Biochemist: The target is a DNA primase/nucleoside triphosphatase C-terminal domain-containing protein from Planctomycetota, possibly just one domain of it. The site spans helices, loops and a strand, and the design is an 82-residue minibinder.

Target sequence: MMKVKPFKGFVKSCCLVADNARYPAADLYLTYVNWCINRKVTVYDQFWFLEMLEKQGFTYNARPGKSYFEGITVLPTHRVE

Starting binder: GRERRLRRLRAELARAEAAAERKWASLSPRDQRLYDEAMADGTFSGAPVPEYSDELNEAFSEYYRRRRRVARLEIEIAEVLQ

The predicted pose of the binder on its target:
Amino acid sequence: MMKVKPFKGFVKSCCLVADNARYPAADLYLTYVNWCINRKVTVYDQFWFLEMLEKQGFTYNARPGKSYFEGITVLPTHRVE
Amino acid sequence: GRERRLRRLRAELARAEAAAERKWASLSPRDQRLYDEAMADGTFSGAPVPEYSDELNEAFSEYYRRRRRVARLEIEIAEVLQ
Repeated sequence: MMKVKPFKGFVKSCCLVADNARYPAADLYLTYVNWCINRKVTVYDQFWFLEMLEKQGFTYNARPGKSYFEGITVLPTHRVE
Repeated sequence: GRERRLRRLRAELARAEAAAERKWASLSPRDQRLYDEAMADGTFSGAPVPEYSDELNEAFSEYYRRRRRVARLEIEIAEVLQ
């Protein structure tokens, strides 16, 4: 049973939703993983995460070597270095 | 109704999982490690990688698509159970 509520919490806490935003997909997933660990909630895999983001309306742009999501970015204070 | 829809979706999920497992098992241990590394660092993310052979790109793309379908079915089932 997959839980959507922690996912929405991640977006509200760590992300900025804006039409002209974008963020590297691998880094976005790592940010999600770190947030889940800190909140002690289940970490779902990258396929679930990708599908859930697309269901929320964010566009996945798959490219060799660097893929990104459109419409979303990570707030500077939550970026994984 | 709802029970019939869930039965259909769970059957589809089982088939999708088996197909993904079968494809994964067809990869050598070396290619399995490469896939995991390439996914983690973003080298492979669903688009062909020019440095890989056509055969490797095709295998990775097939596994990727099968795993995407598993995730879609899992999410759909969760939505029905809400």

Structural biologist: All structures and binding outcomes here are computed rather than measured. Each candidate is compared with the running best, initially the starting binder.

Biochemist: Compare E74R, in the binder's third helix, with the running best. Which should bind more tightly?

Structural biologist: Neither; the predictions look equivalent. Glutamate and arginine both lie against target Met2, so reversing the charge seems to matter little in this design. The mutation is left out.

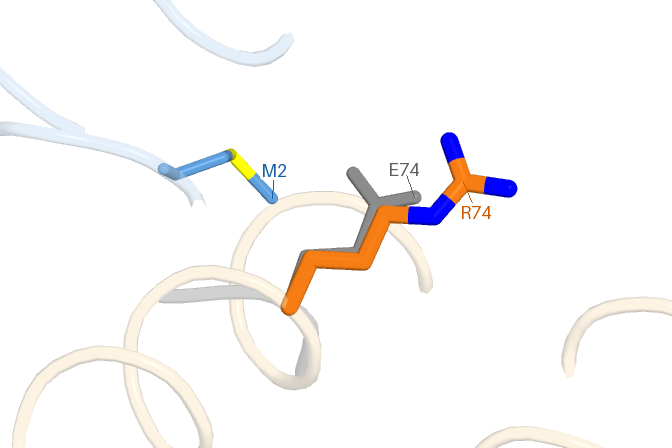
E74R beside target Met2, with the old side chain gray, the new one orange and target residues blue. Dashes in these pictures mark polar contacts in a single prediction; the description keeps to bonds found in a majority of the models.

Biochemist: What is the expected outcome of R67M, in the same helix?

Structural biologist: Probably diminished binding. Binder Arg67 rests against target Phe47 and forms a salt bridge with target Asp45. Methionine keeps the nonpolar contact but cannot pair with the acid, which likely explains the loss.

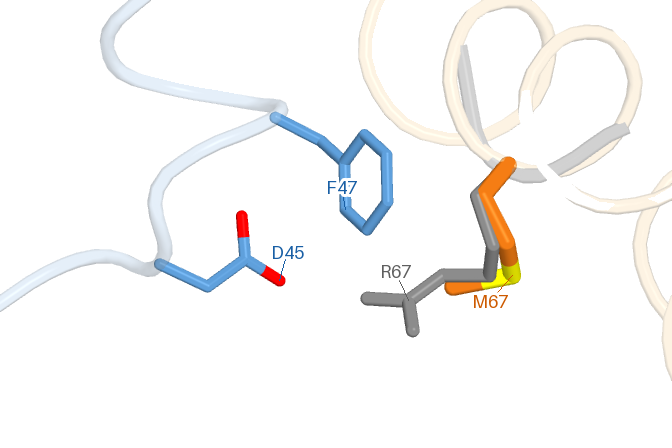
R67M with target Asp45 and Phe47.

Biochemist: Should Y64K, a turn earlier, bind worse than the running best?

Structural biologist: Yes, far worse by prediction. Binder Tyr64 sets its ring against target Phe47, whereas the lysine candidate has no reliable pose. A flexible, charged chain is presumably a poor replacement for that broad aromatic surface.

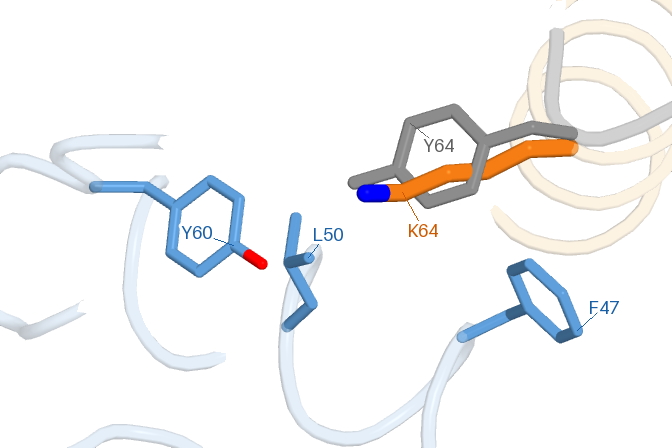
Y64K laid onto the earlier design's pose, with target Phe47, Leu50 and Tyr60.

Biochemist: Which is predicted to bind more tightly, I75L or the running best?

Structural biologist: The running best. Binder Ile75, on the third helix, nestles among target Trp48, Glu51, Met52 and Lys55. Leucine reaches the same residues, so the contacts don't explain the drop. Isoleucine's branching nearer the backbone may simply fit better.

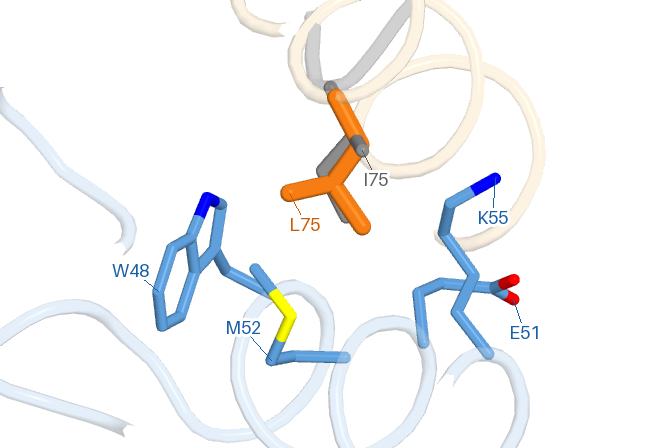
I75L with target Trp48, Glu51, Met52 and Lys55.

Biochemist: What do the predictions give for E79M, near that helix's end?

Structural biologist: Probably unchanged binding. Binder Glu79 forms a salt bridge with target Lys55. Methionine leans on that lysine instead, and binder Ala78 gains contact with target Met2. The added packing may offset the lost charge pair. Glu79 stays.

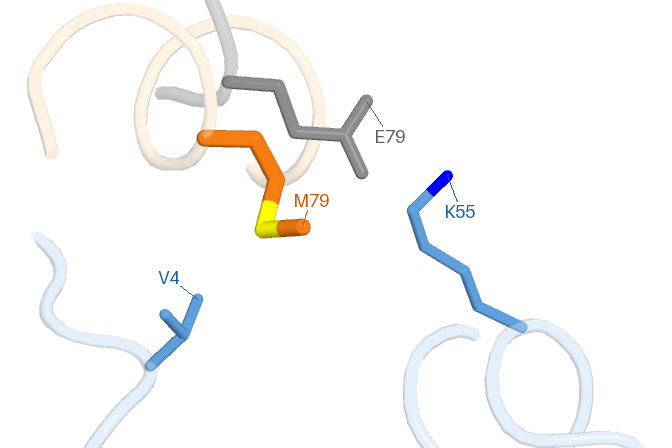
E79M with target Val4 and Lys55.

Biochemist: Would R72M, midway along the helix, weaken binding?

Structural biologist: Yes, the predicted loss is large. Binder Arg72 both lies along target Glu51 and pairs with its charge, while methionine hardly reaches it. Losing the packing and the salt bridge together is the likely cost.

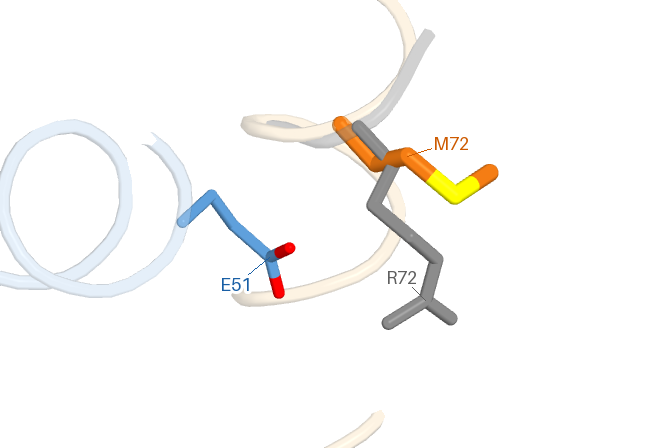
R72M with target Glu51.

Biochemist: Between Y64R and the running best, which should bind more tightly?

Structural biologist: The running best, by a wide predicted margin. As with lysine, no dependable pose emerges. Arginine has a flat tip, but apparently cannot stand in for the tyrosine ring against target Phe47.

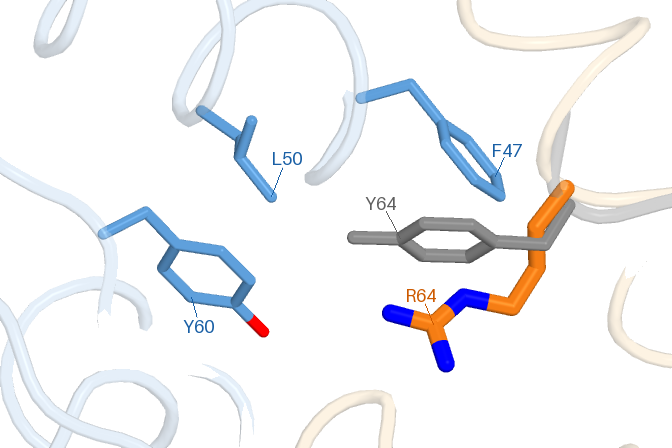
Y64R laid onto the earlier design's pose, with target Phe47, Leu50 and Tyr60.

Biochemist: What is expected of S45L, in the loop between the binder's second and third helices?

Structural biologist: Probably improved binding. Binder Ser45 hydrogen-bonds to target Ser67 and the backbone of target Arg63, and through its own backbone to target Tyr60. Leucine keeps only that last bond but packs against target Ala25. Elsewhere, binder Tyr35 now meets target Phe47, and binder Ala71 meets target Trp48. The added nonpolar contact seems to outweigh the lost hydrogen bonds, and this becomes the running best.

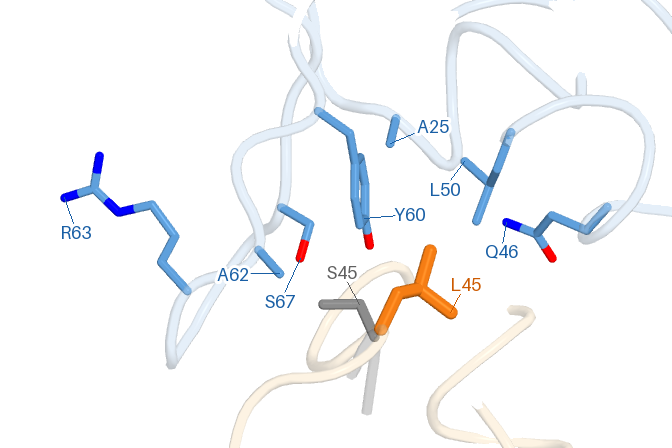
S45L with target Ala25, Gln46, Leu50, Tyr60, Ala62, Arg63 and Ser67.

Biochemist: Should T43V, in the same loop, bind worse than that?

Structural biologist: No, it is predicted to bind about the same. Binder Thr43 only grazes target Gly65 in this comparison, and the similarly shaped valine sits more closely against it. Swapping a hydroxyl for a methyl seems to matter little, so Thr43 remains.

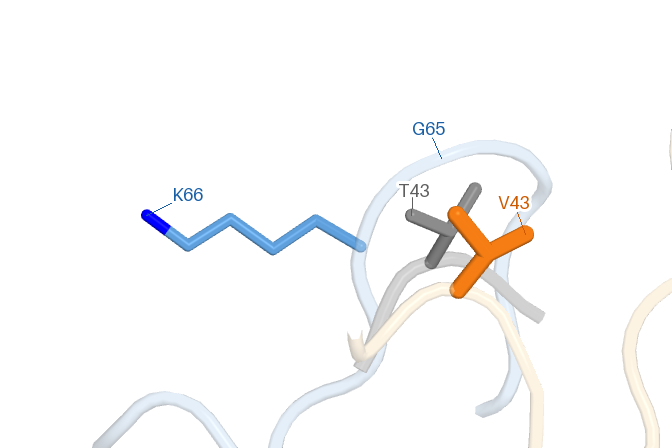
T43V with target Gly65 and Lys66.

Biochemist: Now compare E74R, made with Leu45 present, against the running best. Which comes out ahead?

Structural biologist: The E74R candidate is predicted to bind more tightly. In this background, binder Glu74 has no consistent partner, while the longer arginine reaches target Met2. Binder Glu79 also gains packing against target Lys55, though binder Ala71 loses target Trp48. Arginine now supplies a missing contact, which may be why a previously neutral mutation helps. The running best now carries S45L and E74R.

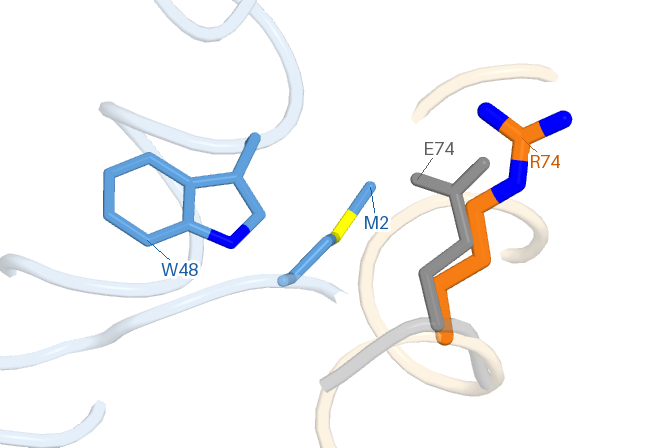
E74R with target Met2 and Trp48.

Biochemist: What is the expected outcome of Y35F, in the binder's second helix?

Structural biologist: Probably stronger binding. Both rings contact target Phe47, and with phenylalanine the backbone of binder Met39 gains a hydrogen bond to target Gln46. Removing the hydroxyl may let this helix settle more snugly against the target. Y35F joins the running best.

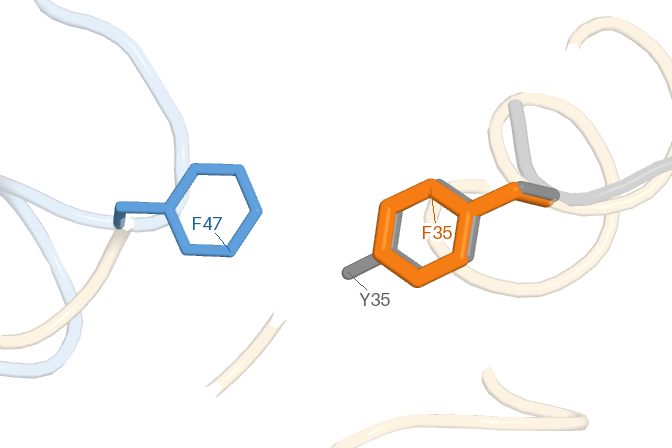
Y35F with target Phe47.

Biochemist: Would the same exchange on the third helix, Y64F, bind worse?

Structural biologist: No, the prediction is about level. Either ring touches target Phe47 and Leu50. The bond from binder Met39 to target Gln46 disappears, as does the packing of binder Arg68 against target Phe47 and Leu50, without an evident penalty. Given the lysine and arginine results, the ring seems to matter more than its hydroxyl. Tyr64 is retained.

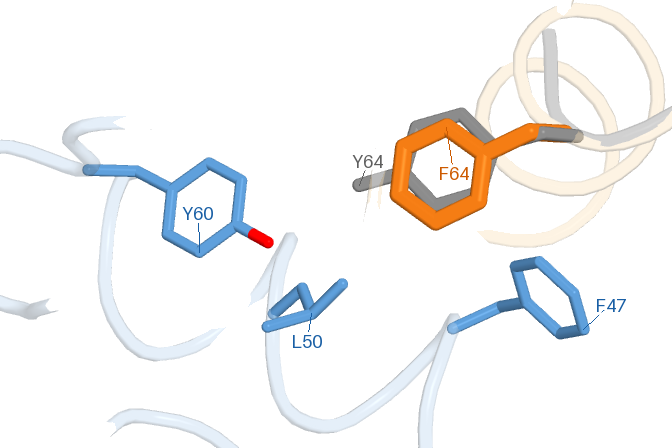
Y64F with target Phe47, Leu50 and Tyr60.

Biochemist: Set R67F against the running best. Which should bind more tightly?

Structural biologist: The running best; the candidate is predicted to be much weaker. Phenylalanine still meets target Phe47 but, like methionine, gives up the salt bridge to target Asp45. Binder Met39 and Thr43 also lose their backbone hydrogen bonds to target Gln46 and Gly65, and binder Glu79 stops packing against target Lys55. Both replacements suggest that this position needs its charge, and the rigid ring may disturb the wider fit too.

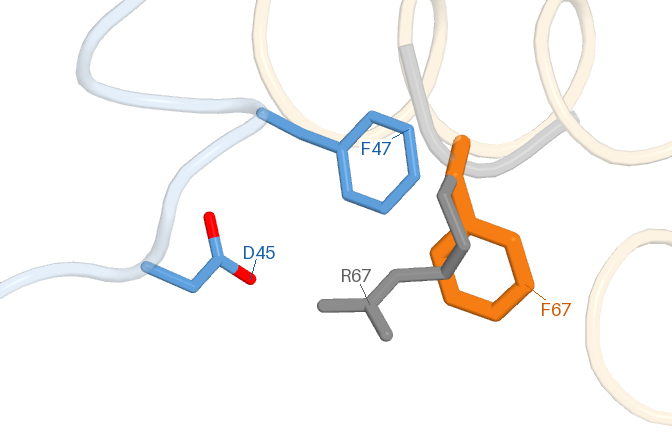
R67F with target Asp45 and Phe47.

Biochemist: What is expected from G46F, back in the binder's loop?

Structural biologist: Probably greatly diminished binding. Binder Gly46 just brushes target Ala62. Phenylalanine contacts both target Tyr60 and Ala62, but the pose shifts. Binder Phe44 picks up target Ala25 and Gln46, while binder Leu45 loses target Ala25 and Ala26, and the backbone bond from binder Thr43 to target Gly65 breaks. The ring appears to gain its contacts by displacing a loop that already fits.

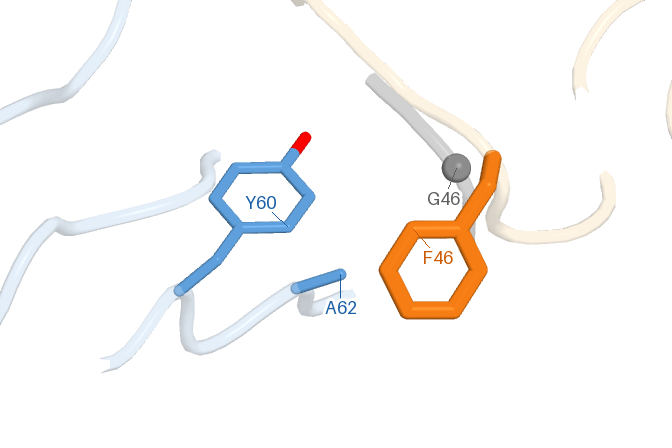
G46F with target Tyr60 and Ala62.

Biochemist: Should Q82R, at the binder's C-terminus, bind worse than the running best?

Structural biologist: No, predicted binding is much the same. Glutamine and arginine alike make only glancing contact with target Val4, so this position probably contributes little. Gln82 stays.

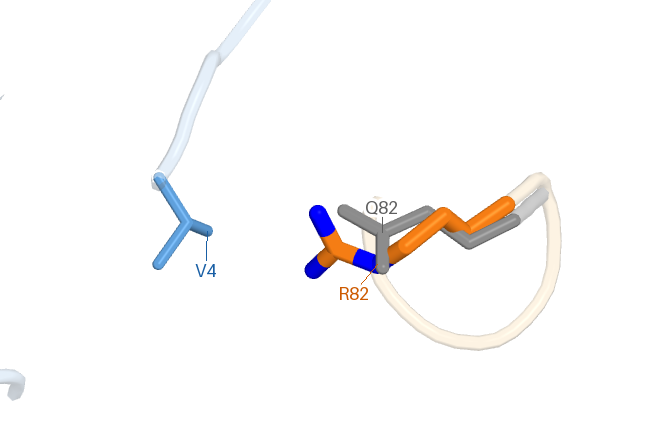
Q82R with target Val4.

Biochemist: Which is expected to bind more tightly, the loop mutation G42A or the running best?

Structural biologist: The running best. Binder Gly42 skims target Ala26, Gly65 and Lys66. Alanine presses against Ala26, but the bond from binder Thr43 to target Gly65 is lost. Binder Leu45 also parts from target Ser67, and binder Ala47 from target Pro64. The loop may need glycine's small size or backbone freedom here.

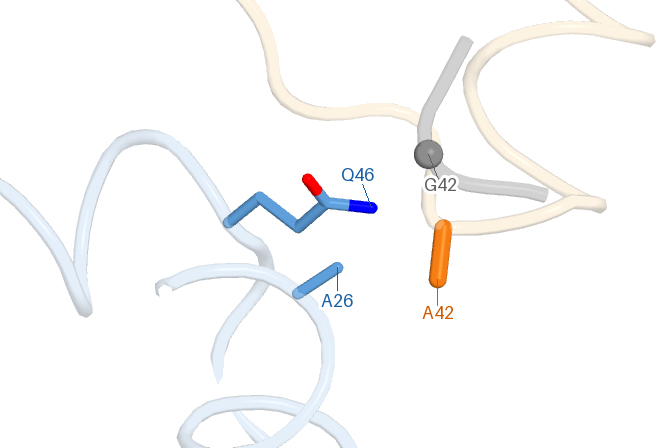
G42A with target Ala26 and Gln46, the old binder laid onto the new pose.

Biochemist: Which design is best overall?

Structural biologist: The one carrying S45L, E74R and Y35F. It is predicted to bind far better than the starting binder, with a confidently modelled interface.

Final binder: GRERRLRRLRAELARAEAAAERKWASLSPRDQRLFDEAMADGTFLGAPVPEYSDELNEAFSEYYRRRRRVARLRIEIAEVLQ

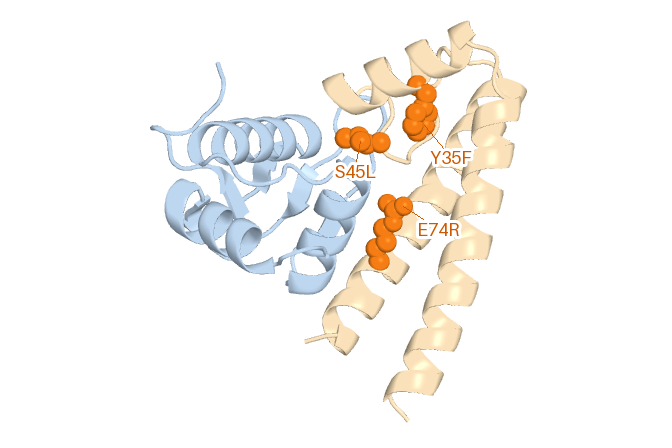
The whole final complex, with the target pale blue, the binder pale orange and side chains that differ from the start as orange spheres.

Biochemist: What does this target want from a binder?

Structural biologist: The predictions favor nonpolar cover for target Phe47, with phenylalanine at binder position 35 and an uncharged aromatic ring at 64, supported by binder Met39 and Ala71. Around that patch, they favor arginines at binder positions 67 and 72, paired with target Asp45 and Glu51. Binder Arg68 also pairs with target Glu51 and Glu54, though no candidate tests it. Further along, isoleucine is preferred over leucine at binder position 75, against target Trp48 and Met52, and arginine at 74 helps once Leu45 is present.

In the binder's loop, the predictions favor leucine at 45, against target Ala25 and Ala26, and glycines at 42 and 46. Binder positions 43, 79 and 82 tolerate the replacements tried. The changes to avoid are a positive charge in place of the binder's ring at 64, nonpolar substitutes for its arginines at 67 and 72, and added bulk at those loop glycines, even when it makes a new contact.